Side-chain replacements in a nanobody against a RelE/ParE family toxin

The target was a bacterial type II toxin-antitoxin system toxin of the RelE/ParE family.

Target sequence: MRIFKTKDFDKDASGNGVPDNALVEAARRAEAGLLDAELGKFLIKQRIARTRSGRSRGFRAIAVFRKNDLAVFVHLFGKNEKSSLSPAEEGTFREAAKIIAALPQDKIAALVAAGEWIEVEQ

Starting nanobody: QVQLVESGGGLVQPGGSLRLSCAASRSIFSFYVVGWYRQAPGKERESVASHIPEGFIAYADSVKGRFTISRDNAKNTVYLQMNSLKPEDTAVYYCTTFRASSFRRSWGQGTQVTVSS

This is the structural model for those sequences.
Amino acid sequence: MRIFKTKDFDKDASGNGVPDNALVEAARRAEAGLLDAELGKFLIKQRIARTRSGRSRGFRAIAVFRKNDLAVFVHLFGKNEKSSLSPAEEGTFREAAKIIAALPQDKIAALVAAGEWIEVEQ
Amino acid sequence: QVQLVESGGGLVQPGGSLRLSCAASRSIFSFYVVGWYRQAPGKERESVASHIPEGFIAYADSVKGRFTISRDNAKNTVYLQMNSLKPEDTAVYYCTTFRASSFRRSWGQGTQVTVSS
């Protein structure tokens, strides 16, 4: 399974001390069928493991997920925050998740080449 | 970032037709979902039609067979052809784009469609 961050997610994750290995762990739980929440056909919410230092706040991420194919992390929010998406925003993310799950490899490659997506090394 | 301007709304009798246009301020690339939403007074904004580049077109059940979405990438324009209009189609119609790379939506200001005798 390939794992990606959007550019905006990468900025938020970096600013909040969320390392790539925490995203890999969250994606591996999803691939094993351990979903913290299913928001739509290809849209999930996953808890992000805290850092060893204990300095990181609890975080959750919204990702586009298709088993045995890809995970794309798109939105980061803190555990104590209200739902970070309004119902209208959640509907938008569900529509976009369908598009993302159907992207051909050449379109994914173009997004990575443009710096819009960052592939997470495993 | 993308500015959207709708036009073509108005007052029409039941059974009539309107064509809405939405001009985008910059190129709409293959990474954009374009669509139309509407909001009737006292109701939540609802999806009417969505156009995915080289992919699916989706319509709300209430408009299937009557409404047609299309896009012209060269003109940065999205269209909604509305036929067989009914009073329940009365709403403010919003053009919208969603850029998959940012998971961010842009909205137009809306155009009023009124279907009344």
């Amino acid at each position: 399974m390939r794992i990606f961050k959007t550019k905006d997610f990468d900025k938020d994750a970096s600013g909040n001390g969320v390392p790539d290995n925490a995203l890999v762990e969250a994606a591996r739980r999803a691939e094993a069928g351990l979903l913290d929440a299913e928001l739509g056909k290809f849209l999930i919410k996953q808890r992000i493991a805290r850092t060893r230092s204990g300095r990181s706040r609890g975080f959750r991420a919204i990702a586009v997920f298709r088993k045995n194919d890809l995970a794309v992390f798109v939105h980061l929010f803190g555990k104590n925050e209200k739902s970070s998406l309004s119902p209208a925003e959640e509907g938008t993310f569900r529509e976009a998740a369908k598009i993302i799950a159907a992207l051909p490899q050449d379109k994914i490659a173009a997004l990575v080449a443009a710096g819009e997506w960052i592939e997470v090394e495993q | 970032q993308v500015q959207l301007v709708e036009s073509g709304g108005g007052l029409v009798q039941p059974g009539g037709s309107l064509r809405l246009s939405c001009a985008a301020s910059r190129s709409i690339f293959s990474f954009y979902v374009v669509g139309w939403y509407r909001q009737a007074p006292g109701k939540e904004r609802e999806s009417v039609a969505s156009h995915i580049p080289e992919g699916f077109i989706a319509y709300a059940d209430s408009v299937k067979g009557r409404f047609t979405i299309s896009r012209d990438n060269a003109k940065n324009t999205v269209y909604l052809q509305m036929n067989s209009l009914k009073p329940e189609d009365t709403a403010v119609y919003y053009c919208t784009t969603f850029r998959a790379s940012s998971f961010r939506r842009s909205w137009g200001q809306g155009t009023q469609v009124t279907v009344s005798s």

The structures and effects described here are a model's predictions, plausible but not verified by experiment.

The first trial, F31D in the nanobody's CDR1 (numbered sequentially along each chain), was predicted to be harmful. Phe31 had rested against Leu111 on a target helix, whereas the aspartate variant could not be placed reliably. A short, charged side chain was probably a poor partner for leucine. The starting design remained the template, meaning the best design so far.

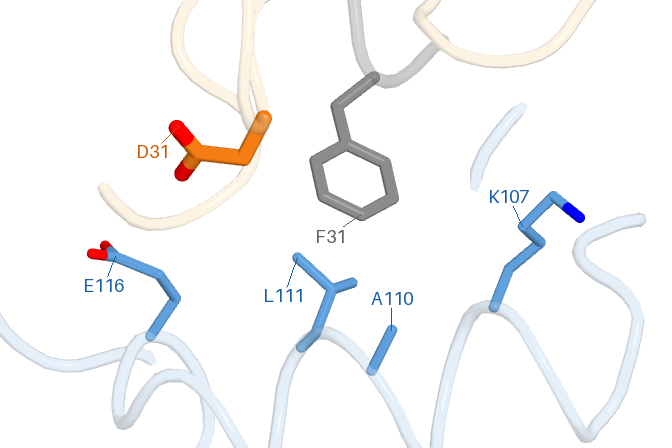
F31D near target Lys107, Leu111 and Glu116, with the old side chain gray, the new one orange and target residues blue. Only one of the repeated predictions is pictured each time, with dashes for its possible hydrogen bonds; a bond that most other predictions lack is treated as absent in the text.

S102Y, in CDR3, was also predicted to be harmful. Ser102 had only grazed the target's Asp8, and with tyrosine the binding mode became uncertain. So light a contact did little to explain the loss.

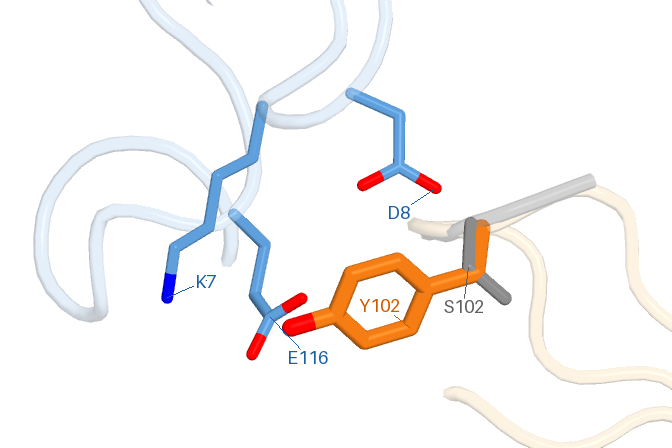
S102Y beside target Lys7, Asp8 and Glu116.

Next door, S101K came out as very harmful. Ser101 had lain against the target's loop residue Glu116 and hydrogen-bonded to it. Lysine might in principle pair with that glutamate, but no dependable complex emerged, perhaps because the long side chain did not fit.

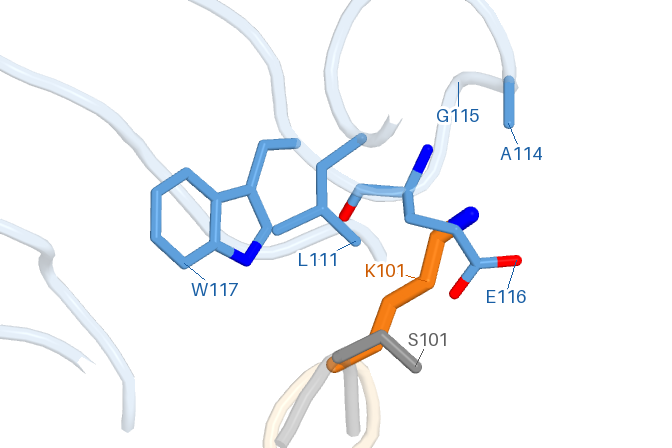
S101K, with the variant laid onto the earlier pose, near target Leu111, Glu116 and Trp117.

Removing that side chain with S101G was predicted to be harmful, and again left the placement unclear. Glycine could not supply serine's hydroxyl or its packing against Glu116, and may have made the loop too flexible.

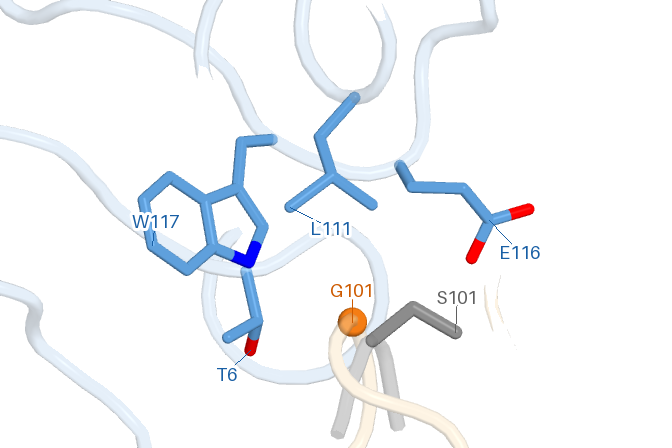
S101G among target Thr6, Leu111, Glu116 and Trp117.

S101A was predicted to be helpful and became the template. In place of serine's contacts with Glu116, Ala101 packed against the target's Leu111 and made a backbone hydrogen bond to Trp117 on a strand. Elsewhere, the nanobody's Phe31 reached target Leu103 and its Phe98 reached Phe93, while its Ile52 lost contact with Ile99 and its Phe103 with Ile100. The hydroxyl was therefore dispensable. A methyl group seemed to suit the neighboring leucine while letting the backbone approach the strand.

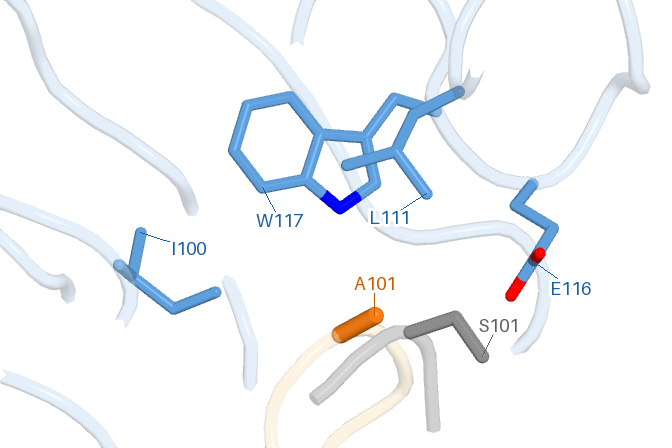
S101A among target Ile100, Leu111, Glu116 and Trp117.

On this template, F98Y in CDR3 was predicted to be very harmful. Phe98 had covered Thr92, Phe93 and Ala96 on a target helix, and the tyrosine variant had no convincing docked arrangement. The added hydroxyl may have been crowded or left without a partner on this largely nonpolar patch.

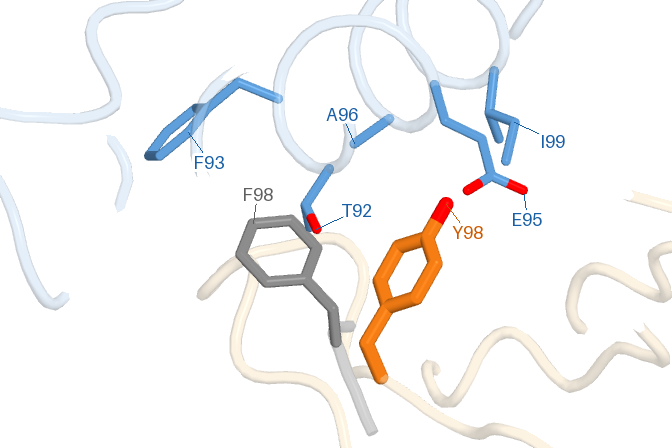
F98Y against target Thr92, Phe93, Glu95, Ala96 and Ile99.

R104S, also in CDR3, likewise scored as very harmful. Arg104 had formed a salt bridge with the target's Asp8. Serine has neither the charge nor the reach for that, which plausibly explained why the model could no longer settle on a complex.

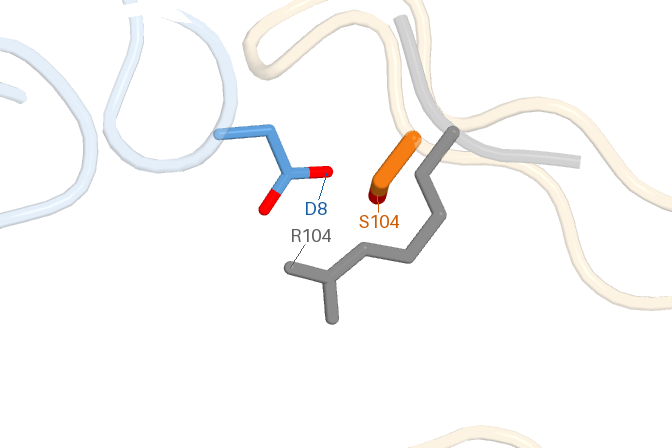
R104S opposite target Asp8.

The prediction for F98W was harmful. Tryptophan kept an aromatic ring at the position facing target Thr92, Phe93 and Ala96, yet its placement was unreliable. Together with the tyrosine result, this suggested a site that fitted phenylalanine closely and disfavored larger, more polar rings.

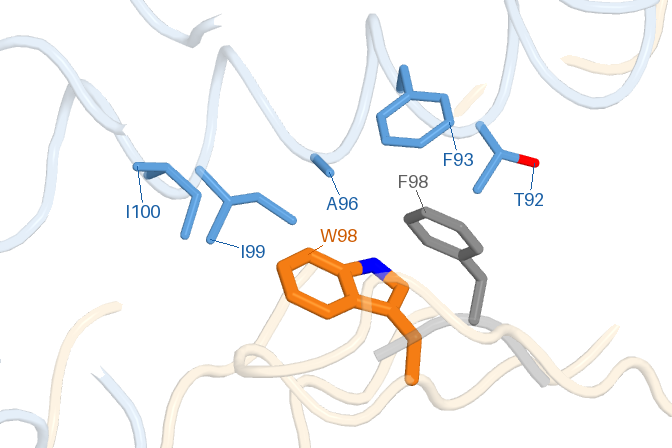
F98W near target Thr92, Phe93, Ala96, Ile99 and Ile100.

S102H was predicted to be very harmful. In the current template, Ser102 brushed the target's Thr6, Asp8 and Glu116. Histidine can hydrogen-bond to such polar groups, but as with tyrosine, no clear binding mode was found.

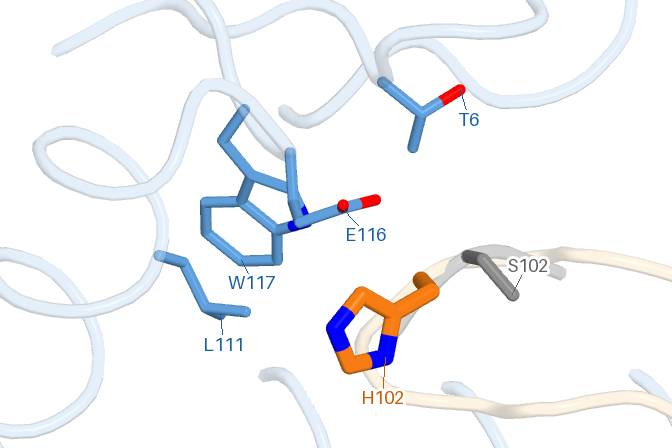
S102H near target Thr6, Leu111, Glu116 and Trp117.

A101F also came out as very harmful. Alanine's packing on target Leu111 and its backbone bond to Trp117 gave way to an uncertain complex. A nonpolar side chain was apparently not enough, and the ring probably held the loop away from the strand.

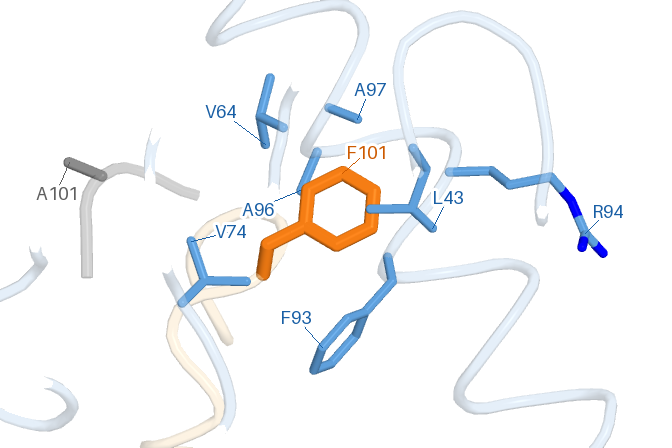
A101F, with the variant laid onto the earlier pose, shown with target residues including Val64, Val74, Phe93 and Ala96.

For R104L, the predicted effect was very harmful, with no trustworthy placement. Leucine offered more bulk than serine but was equally unable to form a salt bridge with the target's Asp8. Both results pointed to arginine's long, positively charged side chain as the useful feature.

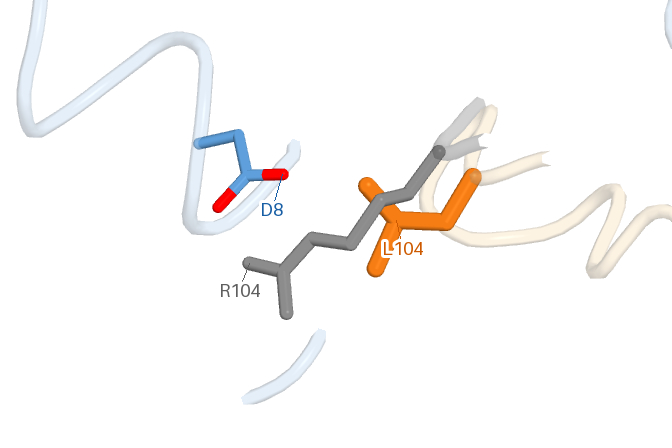
R104L opposite target Asp8.

A101W was predicted to be harmful. It put a bulky ring where alanine had met target Leu111 and Trp117, and the binding mode became doubtful. Lysine, phenylalanine and tryptophan had all fared poorly here, as had glycine, suggesting that the position needed a side chain but had room for only a small one.

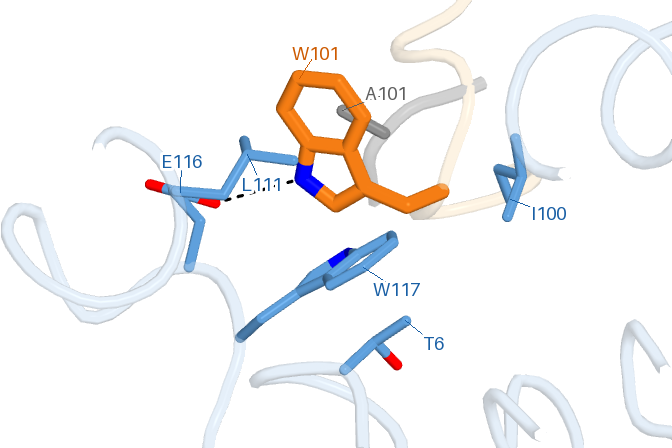
A101W among target Thr6, Ile100, Leu111, Glu116 and Trp117.

S102A was predicted to be very harmful. Although it removed only a hydroxyl, the nanobody could no longer be positioned with confidence. Bulk alone thus could not account for the results at 102, nor could serine's faint contacts with target Thr6, Asp8 and Glu116. Serine may have helped shape CDR3.

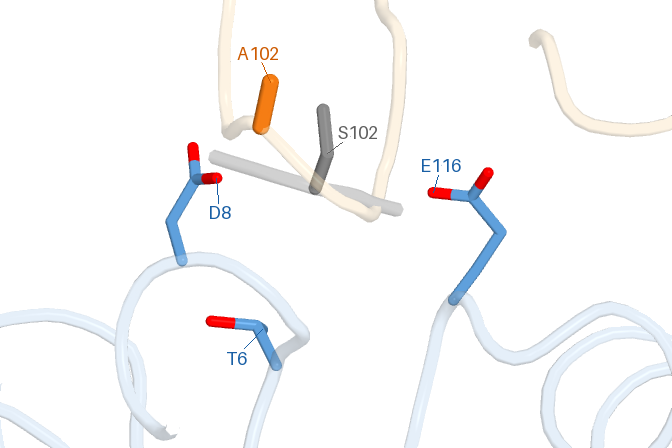
S102A near target Thr6, Asp8 and Glu116.

Back in CDR1, F31W came out as harmful. The template's Phe31 packed on target Leu103, whereas Trp31 lay against Leu111. The nanobody's Phe103 regained target Ile100 and its Arg105 packed on Thr92, but its Ala100 lost contact with Ile100. The larger ring seemed to shift the fit, although these exchanges did not clearly explain the decline.

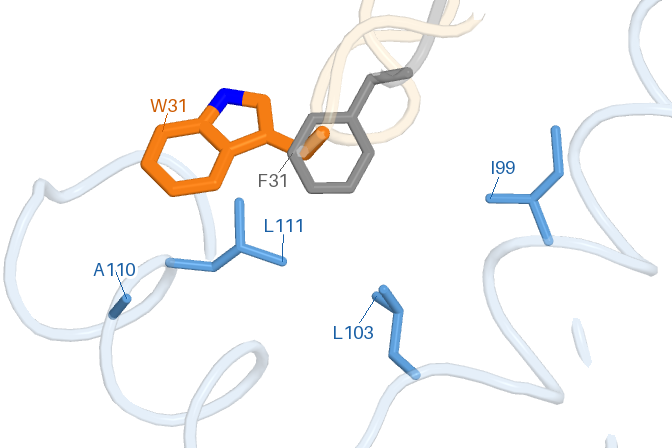
F31W near target Ile99, Leu103, Ala110 and Leu111.

I52S, in CDR2, was predicted to be helpful and was carried forward with S101A. Ile52 had by then been lying against the target's Glu95, while Ser52 made no persistent contact with the target. The gain may have come from removing a branched, nonpolar group from beside a charged carboxylate.

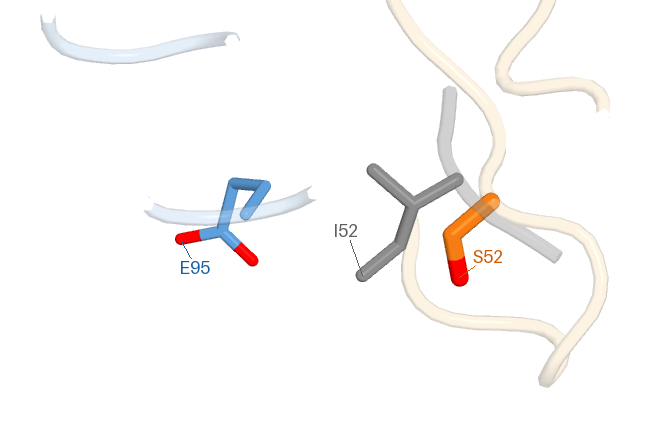
I52S beside target Glu95.

E54A, also in CDR2, was predicted to be very helpful and was kept. Glu54 had only skimmed the target's Ile99, and Ala54 had no lasting contact of its own. The new contacts appeared elsewhere: the nanobody's Ser52 hydrogen-bonded to target Glu95, and its Val33 packed against Thr92 and Glu95. Removing a negative charge near a helix that carried its own glutamate may have let CDR1 and CDR2 settle more closely.

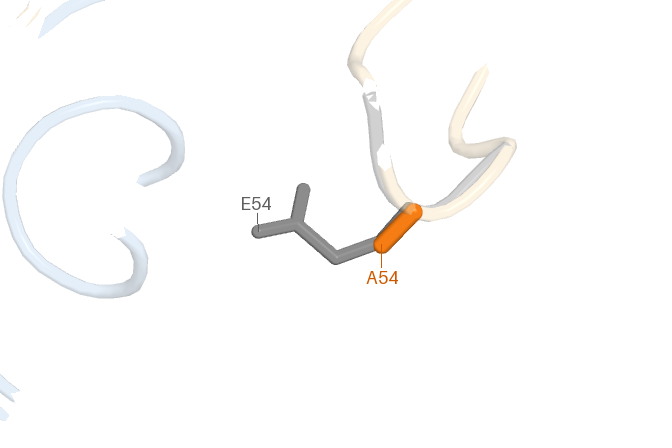
E54A, with the old binder laid onto the new pose and no target residue close enough to be drawn.

The best design overall was I52S/E54A/S101A, which was predicted to be far better than the start and had a confidently modelled interface.

Final nanobody: QVQLVESGGGLVQPGGSLRLSCAASRSIFSFYVVGWYRQAPGKERESVASHSPAGFIAYADSVKGRFTISRDNAKNTVYLQMNSLKPEDTAVYYCTTFRAASFRRSWGQGTQVTVSS

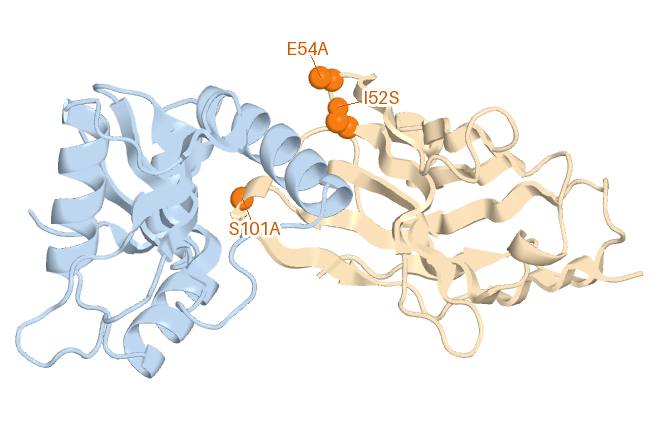
The final complex, with the target pale blue, the nanobody pale orange and the side chains that differ from the start as orange spheres.

The predictions favored a binder that covered the target's helical face from Thr92 to Ile100 with closely fitting nonpolar side chains. CDR3 carried much of this: Phe98 lay on target Thr92, Phe93 and Ala96, Ala100 on Ala96 and Ile99, and Phe103 on Val64, Val74, Phe93, Ala96 and Ile100. The nanobody's Arg104 and Arg99 formed salt bridges with target Asp8 and Glu116, respectively. Of these binder positions, only 98 and 104 were varied, and they did best with phenylalanine and arginine.

Elsewhere, the predictions favored alanine at 101 against target Leu111 and Trp117, serine at 102, and phenylalanine at 31 against Leu103. In CDR2 they favored a small polar residue at 52 to meet target Glu95 and a small uncharged one at 54, alongside the untested Pro53 on Ile99 and Phe56 on Glu95. They disfavored acidic residues at 31 and 54, larger rings at 31 and 98, glycine or bulky side chains at 101, every replacement tried at 102, and losing the positive charge opposite Asp8.